# Substitutions at the interface of an antibody Fv and the phage regulator AlpA

## The starting interface

The starting design was an antibody Fv modelled against AlpA, a phage transcriptional regulator from Desulfovibrio. Every structure described here was computed, and every statement about binding is a prediction drawn from a modelled interface, not a measurement.

Target: MTTHEIMAIPPAIPLEGFVRTKQVLQMFPIGRTTLWRKIRAGKFPKPRKLGPKTSVWDVAELRALKDSIMREDGNEQF

Starting design: VH: QVQLQESGPGLVKPSETLSLTCSISGVSVRSYGWSWIRQSPGKGLEWIGYILAGGTTYYNPSLKSRLTISVDTSKNQFSLKITSVTAADTAVYYCASNKPFRNYGLAYWGQGTPVTVSS VL: EIVLTQSPATLSVSPGGRASLSCRASQSVRNDLSWYQQKPGQAPRLVIYGASSRATDISPRFSGSRSGTDFNLTISRMQSGDFAVYFCQQTDSIPWTFGQGTKLEIK

Backbone model:
Amino acid sequence: MTTHEIMAIPPAIPLEGFVRTKQVLQMFPIGRTTLWRKIRAGKFPKPRKLGPKTSVWDVAELRALKDSIMREDGNEQF
Amino acid sequence: QVQLQESGPGLVKPSETLSLTCSISGVSVRSYGWSWIRQSPGKGLEWIGYILAGGTTYYNPSLKSRLTISVDTSKNQFSLKITSVTAADTAVYYCASNKPFRNYGLAYWGQGTPVTVSS
Amino acid sequence: EIVLTQSPATLSVSPGGRASLSCRASQSVRNDLSWYQQKPGQAPRLVIYGASSRATDISPRFSGSRSGTDFNLTISRMQSGDFAVYFCQQTDSIPWTFGQGTKLEIK
């Protein structure tokens, strides 16, 4: 195996269920620090804790947010 | 176009529960984040809480133990309950919306509904 | 929580004049600072978001700026519809907070 075998490949994002931080950052390509800042600000769904080191997000909540960001009708401007 | 309208009783007795509903038109309640904000006589504006498009809630810590914000997708509404009210909860209550990820501020507001807490 | 301190409490300006309203945050809020106009009996109206971006249908006479934790709203060539109470708001951290307001009144 070559150097490519040691590179992490993020898990695919399921249509339903839960994802972890790495998959969230795959869906929303922002920095890890930026993610947590947005959660603190109330601008991103907060995770559920399954354990002390296990933060998960419901994919449905993330897709709802993605749809809001990707508004396509053009009527939504400030 | 997005329009918001508050409704609920204008008079609530002390120790009872304040219940308000915000009716939304022009967009699905699932599309934006939704806030409750109040403005009391002699005080400025106070953010009460917020429900994000997927159902996550954030509450002002000063009120957190008494608050519930919820969504009714079938009626395209979201609601506020504040338990154990006192005279300090007398205010004009607004519902408002924003796009939290893009941080565009509160672009849409209801007209406001006054609530008085009195015996 | 982040305190927003607005000054002055009241500002008197002649029609056609220029108003400058100040909002100081107790800690960094980045550019997550908005300004609202409120006339008697009405809901607040978004004027500026992102510290300096004008909201939809807001005249270019309104301008927002930031220097560190100090924010300003400037209104040039004051018109009768501009006399109102103005509030700043931060959305950097929960709880989101508002300043106490500046009343902009006719001189």

Numbering runs sequentially along each chain. Binder residues are marked VH or VL, and unmarked residues belong to the target.

The Fv sat across the end of a helix, the loop that follows it and a second helix leading to the target's C-terminal tail. From CDR-H3, VH Phe101 reached into a largely hydrophobic patch formed by Phe28, Ile30, Lys38, Phe44, Leu65 and Ile69. CDR-H2 lay along the loop, where VH Leu52 rested on Phe44 and Pro45 and VH Tyr58 hydrogen-bonded to the backbone. VL Asp32 and VL Asp92 formed salt bridges with Lys43 and Arg40, respectively, while both chains touched the terminal Phe78.

## The tail and the acidic patch

Trial 1 combined VH A107L with VL R54I and was predicted to be harmless, scoring about level with the start. VH Ala107 had packed against Phe78, and VL Arg54 had grazed it. Neither replacement kept a steady contact, which suggested that these touches on the tail contributed little. The starting design was retained.

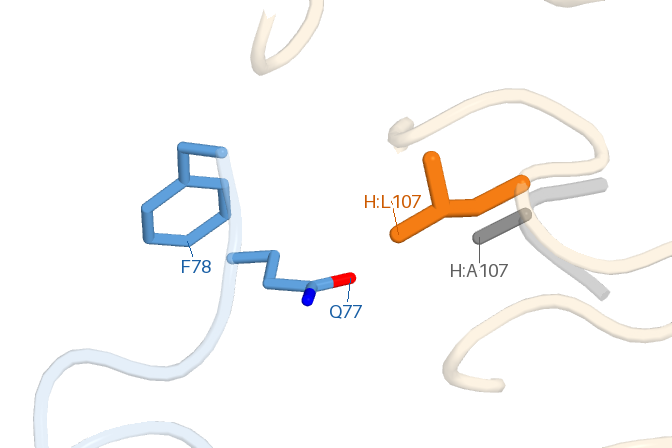
VH A107L is shown near target Gln77 and Phe78, with the old side chain in gray, the new one in orange and target residues in blue. Here and below, any dashes link polar atoms that lie close in one sampled model; only those that persist from model to model count as bonds in the text.

In trial 2, VH G55R made computed binding go up. The glycine had scarcely reached Glu61, whereas the arginine packed against it and formed a salt bridge with Asp58. A long, positive side chain suits such an acidic patch, and the new contacts plausibly outweighed the loss of those from VH Asn103 to Lys43 and from VH Tyr104 to Phe78. This variant became the best design so far.

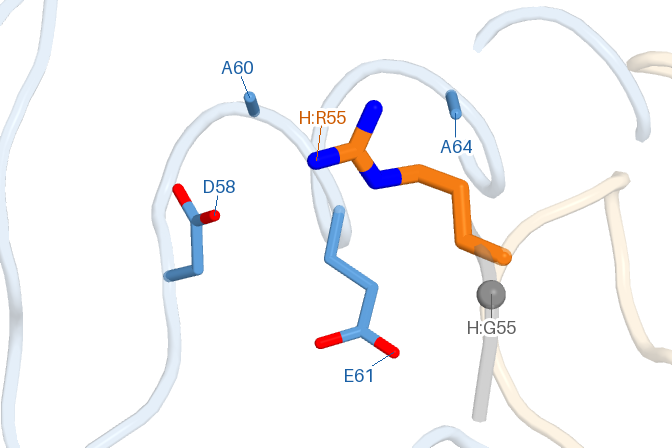
VH G55R is shown with target Asp58, Ala60, Glu61 and Ala64.

## The central loop and the neighbouring helix

Trial 3 introduced VH Y58H and VH Y104T, and the predicted effect was negative. VH His58 still packed against Gly42 and Lys46 but lacked the tyrosine's hydrogen bond to the Phe44 backbone, perhaps because the shorter side chain could not span the distance. VH position 104 had no steady contact before or after. The missing bond was thus the more visible explanation, although the two substitutions were not separated.

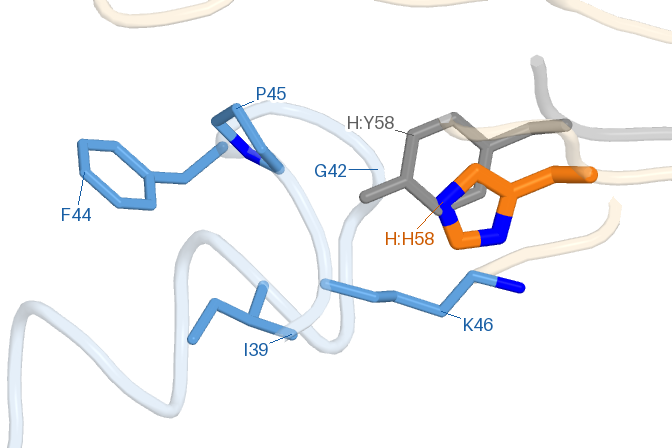
VH Y58H is shown with target Ile39, Gly42, Phe44, Pro45 and Lys46.

The pair in trial 4, VH P100Y and VH R102N, scored below the best design so far. VH Pro100 had packed against Leu65, while the tyrosine lay against Glu72 instead. VH Arg102 had made a salt bridge with Asp73 and a backbone hydrogen bond to Glu72, but the shorter, neutral asparagine only brushed Glu76 and Gln77. VH Lys99 also left Glu72. Losing either the hydrophobic contact or the charge pair could have accounted for the decline.

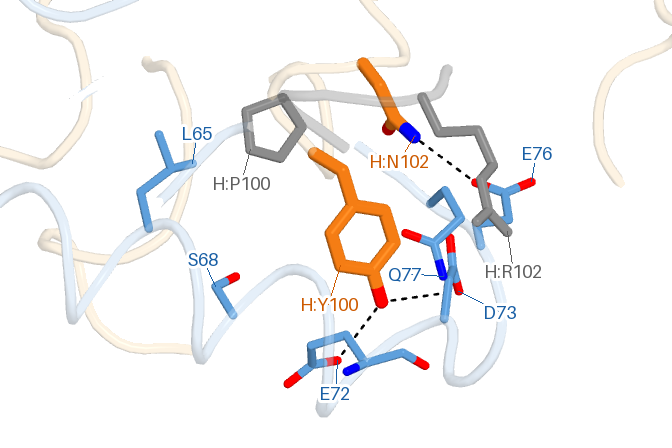
VH R102N and VH P100Y are shown with target Leu65, Ser68, Glu72, Asp73, Glu76 and Gln77.

With VH L52F and VL I94V in trial 5, computed binding rose. Where the leucine had covered Phe44 and Pro45, VH Phe52 touched Lys43, Phe44 and Leu65, so that its broad ring spanned loop and helix. VL Val94 kept the backbone hydrogen bond with Arg40 and the packing on Ala41, giving up Gly42. Nearby, VH Ala53 gained Leu65 and VH Arg55 gained Ala60 and Ala64, although VH Thr56 and VH Thr57 left Lys46 and VH Pro100 left Leu65. Closer packing of CDR-H2 on the helix may explain the gain, which belonged to the pair. Both substitutions were carried forward.

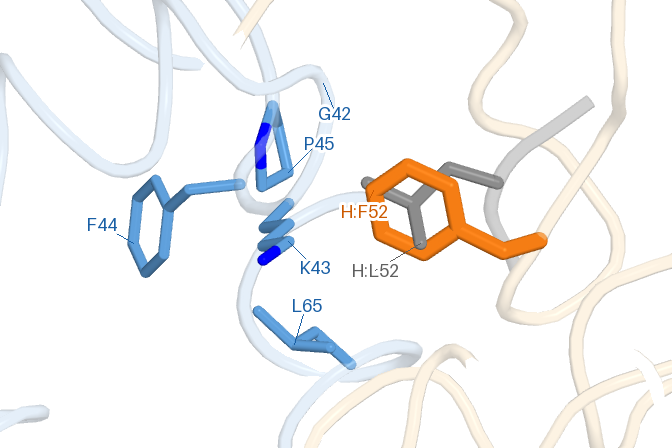
VH L52F is shown with target Gly42, Lys43, Phe44, Pro45 and Leu65.

Trial 6 tested VH F101M with VL V94D, and computed binding fell steeply. In the best design so far, VH Phe101 packed against Leu65, Ile69 and Phe78, and VL Val94 against Ala41. The variant could not be placed reliably on the target, so its contacts were unknown. On chemical grounds, methionine offers a less rigid, narrower surface than an aromatic ring, and aspartate puts a charge where a nonpolar contact had been.

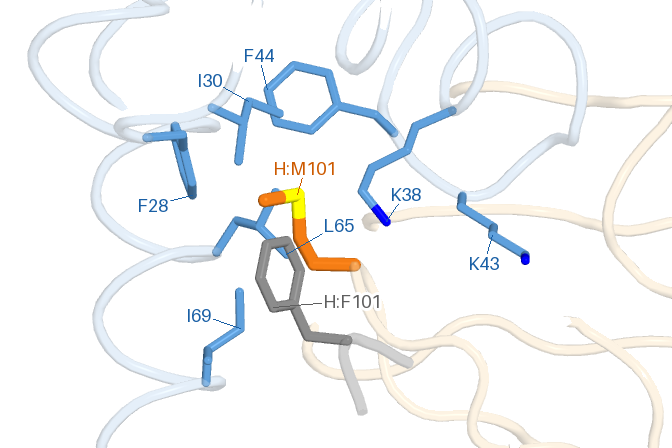
VH F101M is shown with target Phe28, Ile30, Lys38, Lys43, Phe44, Leu65 and Ile69.

## The CDR-H2 face

VH R55S and VH Y104K, made together in trial 7, were predicted to be very harmful. The serine hydrogen-bonded to Glu61 but replaced neither the arginine's salt bridge with Asp58 nor its packing along the helix. VH Lys104 formed a salt bridge with Glu76, where the tyrosine had packed against Lys43. The pose shifted, and VH Phe52 and VH Tyr58 lost their packing on Phe44. The new charge pair on the tail apparently did not compensate for this rearrangement.

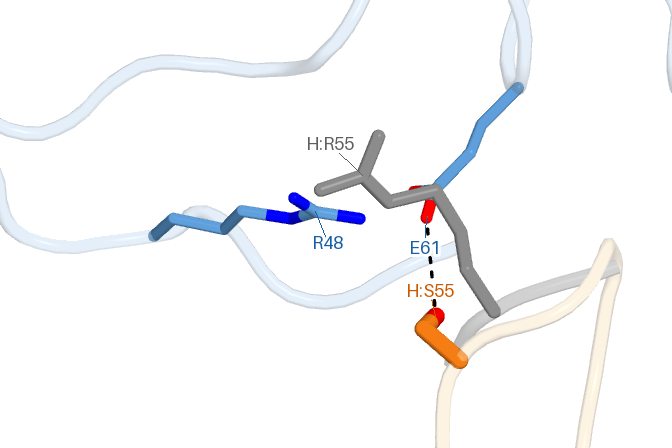
VH R55S is shown with target Arg48 and Glu61, with the old binder superimposed on the new pose.

Trial 8 paired VH Y58I with VL V94D and scored far below the best design so far. VH Tyr58 had been hydrogen-bonded to the backbone of Ile39 and Phe44 while packing on Gly42, Phe44 and Lys46, and an isoleucine side chain cannot make such bonds. No dependable pose emerged. VL V94D, which again replaced the valine beside Ala41, was shared with trial 6, but it was never tested alone and its part remained uncertain.

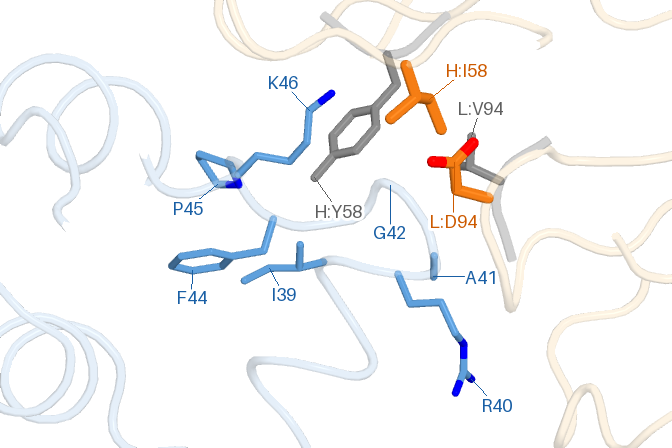
VH Y58I and VL V94D are shown with target Ile39 to Gly42 and Phe44 to Lys46, with the variant superimposed on the earlier design's pose.

For VH A53I and VH R55K in trial 9, the predicted effect was strongly negative. VH Lys55 preserved the salt bridge with Asp58 and the contact with Glu61, but not the packing on Ala60 and Ala64. VH Ile53 lay against Glu61 instead of Leu65. VH Phe52 and VH Tyr58 again lost their packing on Phe44, and VH Tyr50 lost its hydrogen bond to the Gly42 backbone. Keeping the positive charge was therefore insufficient in this pair, possibly because the branched isoleucine disturbed the seating of CDR-H2.

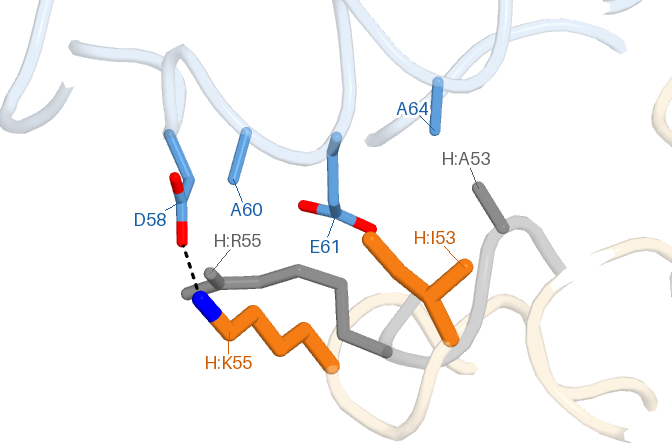
VH R55K and VH A53I are shown with target Asp58, Ala60, Glu61 and Ala64, with the old binder superimposed on the new pose.

Trial 10 brought together VH R55V and VH Y58T, and computed binding went down sharply. The valine touched only Glu61, with no charge to offer Asp58. The threonine just reached Lys46 and made none of the tyrosine's bonds to the loop backbone. The pose moved and CDR-H3 gained contacts with Lys38, Lys43 and Phe78, but these seemingly could not make up for shortening both CDR-H2 side chains.

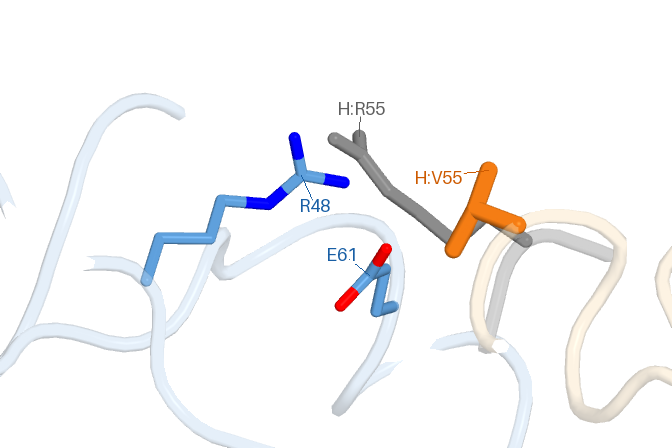
VH R55V is shown with target Arg48 and Glu61, with the old binder superimposed on the new pose.

## CDR-H3 and the aromatic contacts

Trial 11 made the single substitution VH R102L, which was predicted to be highly harmful. In the best design so far the arginine only grazed Glu76, and the leucine likewise only grazed Lys43 and Ile69, so direct contacts explained little. The pose shifted, taking VH Ala53 off Leu65 and VH Arg55 off Ala60 and Ala64. One reading, consistent with trial 4, was that a positive charge near the acidic Glu72, Asp73 and Glu76 helped orient the Fv.

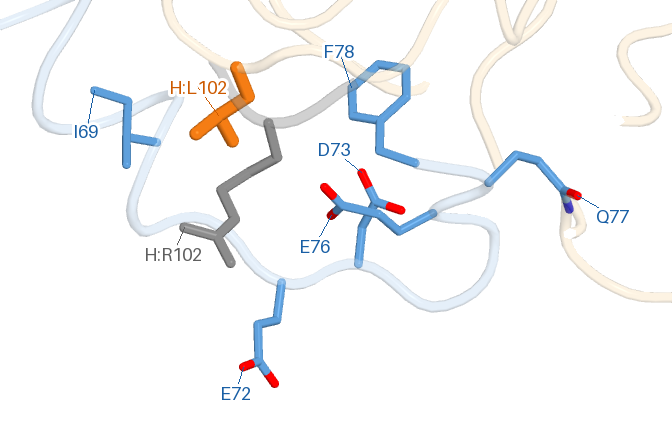
VH R102L is shown with target Ile69, Glu72, Asp73, Glu76, Gln77 and Phe78.

The variant of trial 12, carrying VH F52S and VH Y58F, scored well below the best design so far. The first substitution removed the ring that lay on Lys43, Phe44 and Leu65. The second kept a ring but removed the hydroxyl available to the Ile39 and Phe44 backbone. No trustworthy pose was obtained, and either loss could have been responsible.

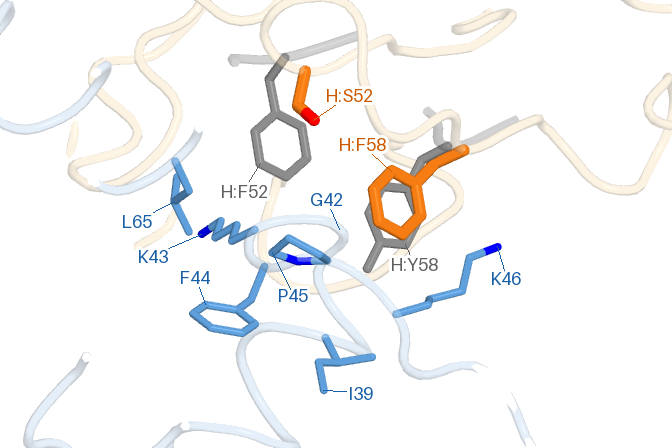
VH Y58F and VH F52S are shown with target Ile39, Gly42 to Lys46 and Leu65, with the variant superimposed on the earlier design's pose.

In trial 13, VH P100L alone lowered computed binding greatly. The proline had made only glancing contact with Glu72, and the leucine's contacts with Leu65, Ser68 and Glu72 were just as light. Although VH Arg102 gained a salt bridge with Glu76 and VH Tyr58 a bond to the Lys46 backbone, CDR-H2 lost contacts with Gly42, Phe44 and Leu65. Proline restricts the backbone, so it may have held CDR-H3 in shape, a role that would also fit the result with tyrosine in trial 4.

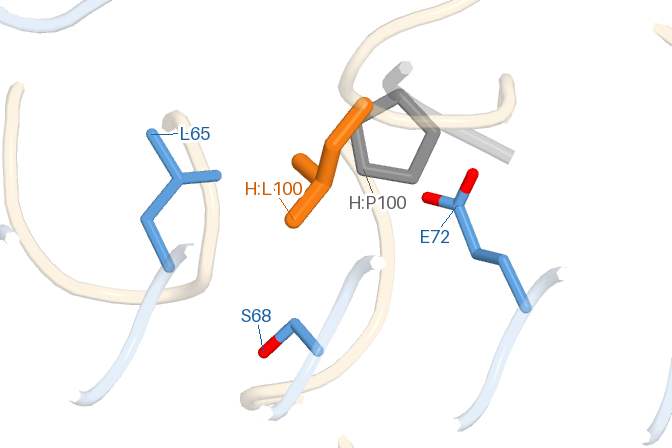
VH P100L is shown with target Leu65, Ser68 and Glu72.

## The margins of the heavy-chain loops

Trial 14 introduced VH Y50L and VH G54L, and the pair was predicted to be helpful. The local contacts did not explain this, since VH Leu50 lost the tyrosine's hydrogen bond to the Gly42 backbone and VH position 54 made no steady contact as either residue. Elsewhere, VH Ser31 gained packing on Arg71, and the backbones of VH Tyr32 and VH Thr57 bonded to Ser68 and Lys46, respectively. VH Tyr58 lost its packing on Phe44, and VH Arg55 left the acidic patch to lie near Arg48. The benefit may have come from an indirect reseating of the loops. This variant became the best design so far.

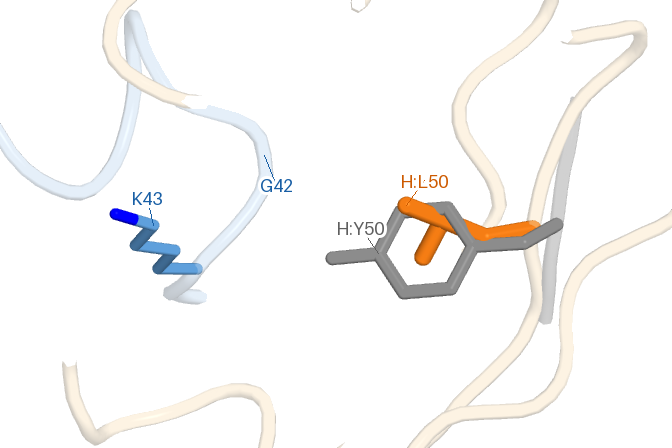
VH Y50L is shown with target Gly42 and Lys43.

VH S97I, in trial 15, had a negative predicted effect. The isoleucine packed against Phe78, which the serine had hardly reached, but CDR-H1 rearranged. VH Ser31 traded packing on Arg71 for a hydrogen bond, and VH Tyr32 traded its backbone bond to Ser68 for packing. Added bulk at the base of CDR-H3 may have cost more than the tail contact returned.

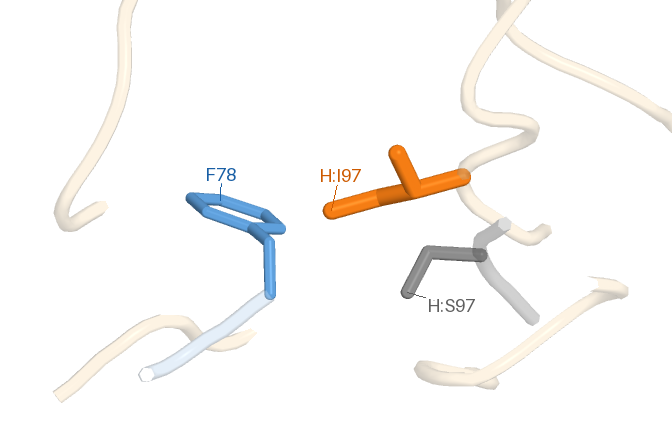
VH S97I is shown with target Phe78.

Trial 16 combined VH F52L with VH R55Y, and computed binding dropped markedly. The leucine kept Lys43, Phe44 and Pro45 but lost Gly42 and Leu65. The tyrosine removed the like-charge approach to Arg48, yet only skimmed that residue and Glu61. The pose shifted, and VH Ser31 and VH Tyr32 lost their contacts with Arg71 and Ser68, respectively. The result fitted a role for VH Phe52 in spanning loop and helix, without isolating it.

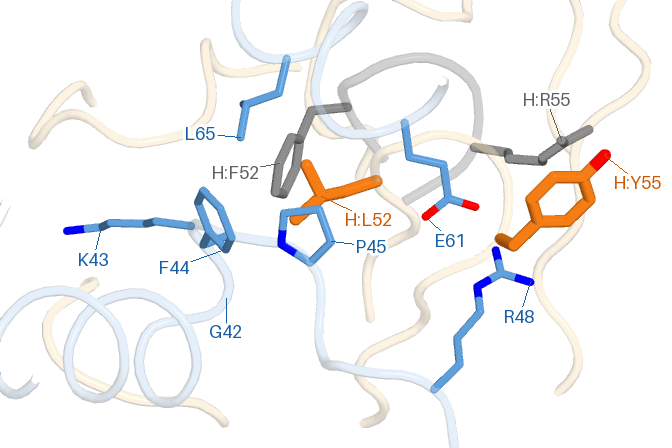
VH F52L and VH R55Y are shown with target Gly42 to Pro45, Arg48, Glu61 and Leu65.

## The resulting interface

The best design overall came from trial 14 and carried VH Y50L, L52F, G54L and G55R with VL I94V. Its predicted binding was far above that of the start, and its interface was modelled with confidence.

Final design: VH: QVQLQESGPGLVKPSETLSLTCSISGVSVRSYGWSWIRQSPGKGLEWIGLIFALRTTYYNPSLKSRLTISVDTSKNQFSLKITSVTAADTAVYYCASNKPFRNYGLAYWGQGTPVTVSS VL: EIVLTQSPATLSVSPGGRASLSCRASQSVRNDLSWYQQKPGQAPRLVIYGASSRATDISPRFSGSRSGTDFNLTISRMQSGDFAVYFCQQTDSVPWTFGQGTKLEIK

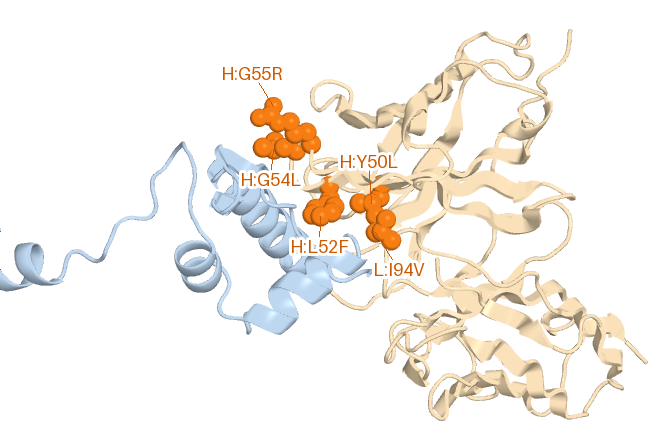
The whole final complex is shown with the target in pale blue, the binder in pale orange and the side chains that differ from the start as orange spheres.

The predictions favored a binder that covered the hydrophobic surface around Phe44 and Leu65 with aromatic rings at VH 52 and VH 101, and that bonded to the exposed loop backbone through a tyrosine at VH 58. Small nonpolar residues suited VH 53 and VL 94, though evidence for all these positions came from paired substitutions. VL Asp32 and VL Asp92, never varied, supplied negative charges for Lys43 and Arg40.

Single substitutions supported proline at VH 100, arginine at VH 102 facing the acidic Glu72 and Asp73, and arginine over glycine at VH 55, although that residue's salt bridge with Asp58 did not persist in the final model. Leucines at VH 50 and VH 54 were favored together. The predictions argued against replacing the central rings, placing aspartate at VL 94 in either pairing tried, or adding bulk at VH 97 to reach Phe78. New contacts with the tail did not rescue variants in which the heavy-chain loops lost their modelled seating on the target.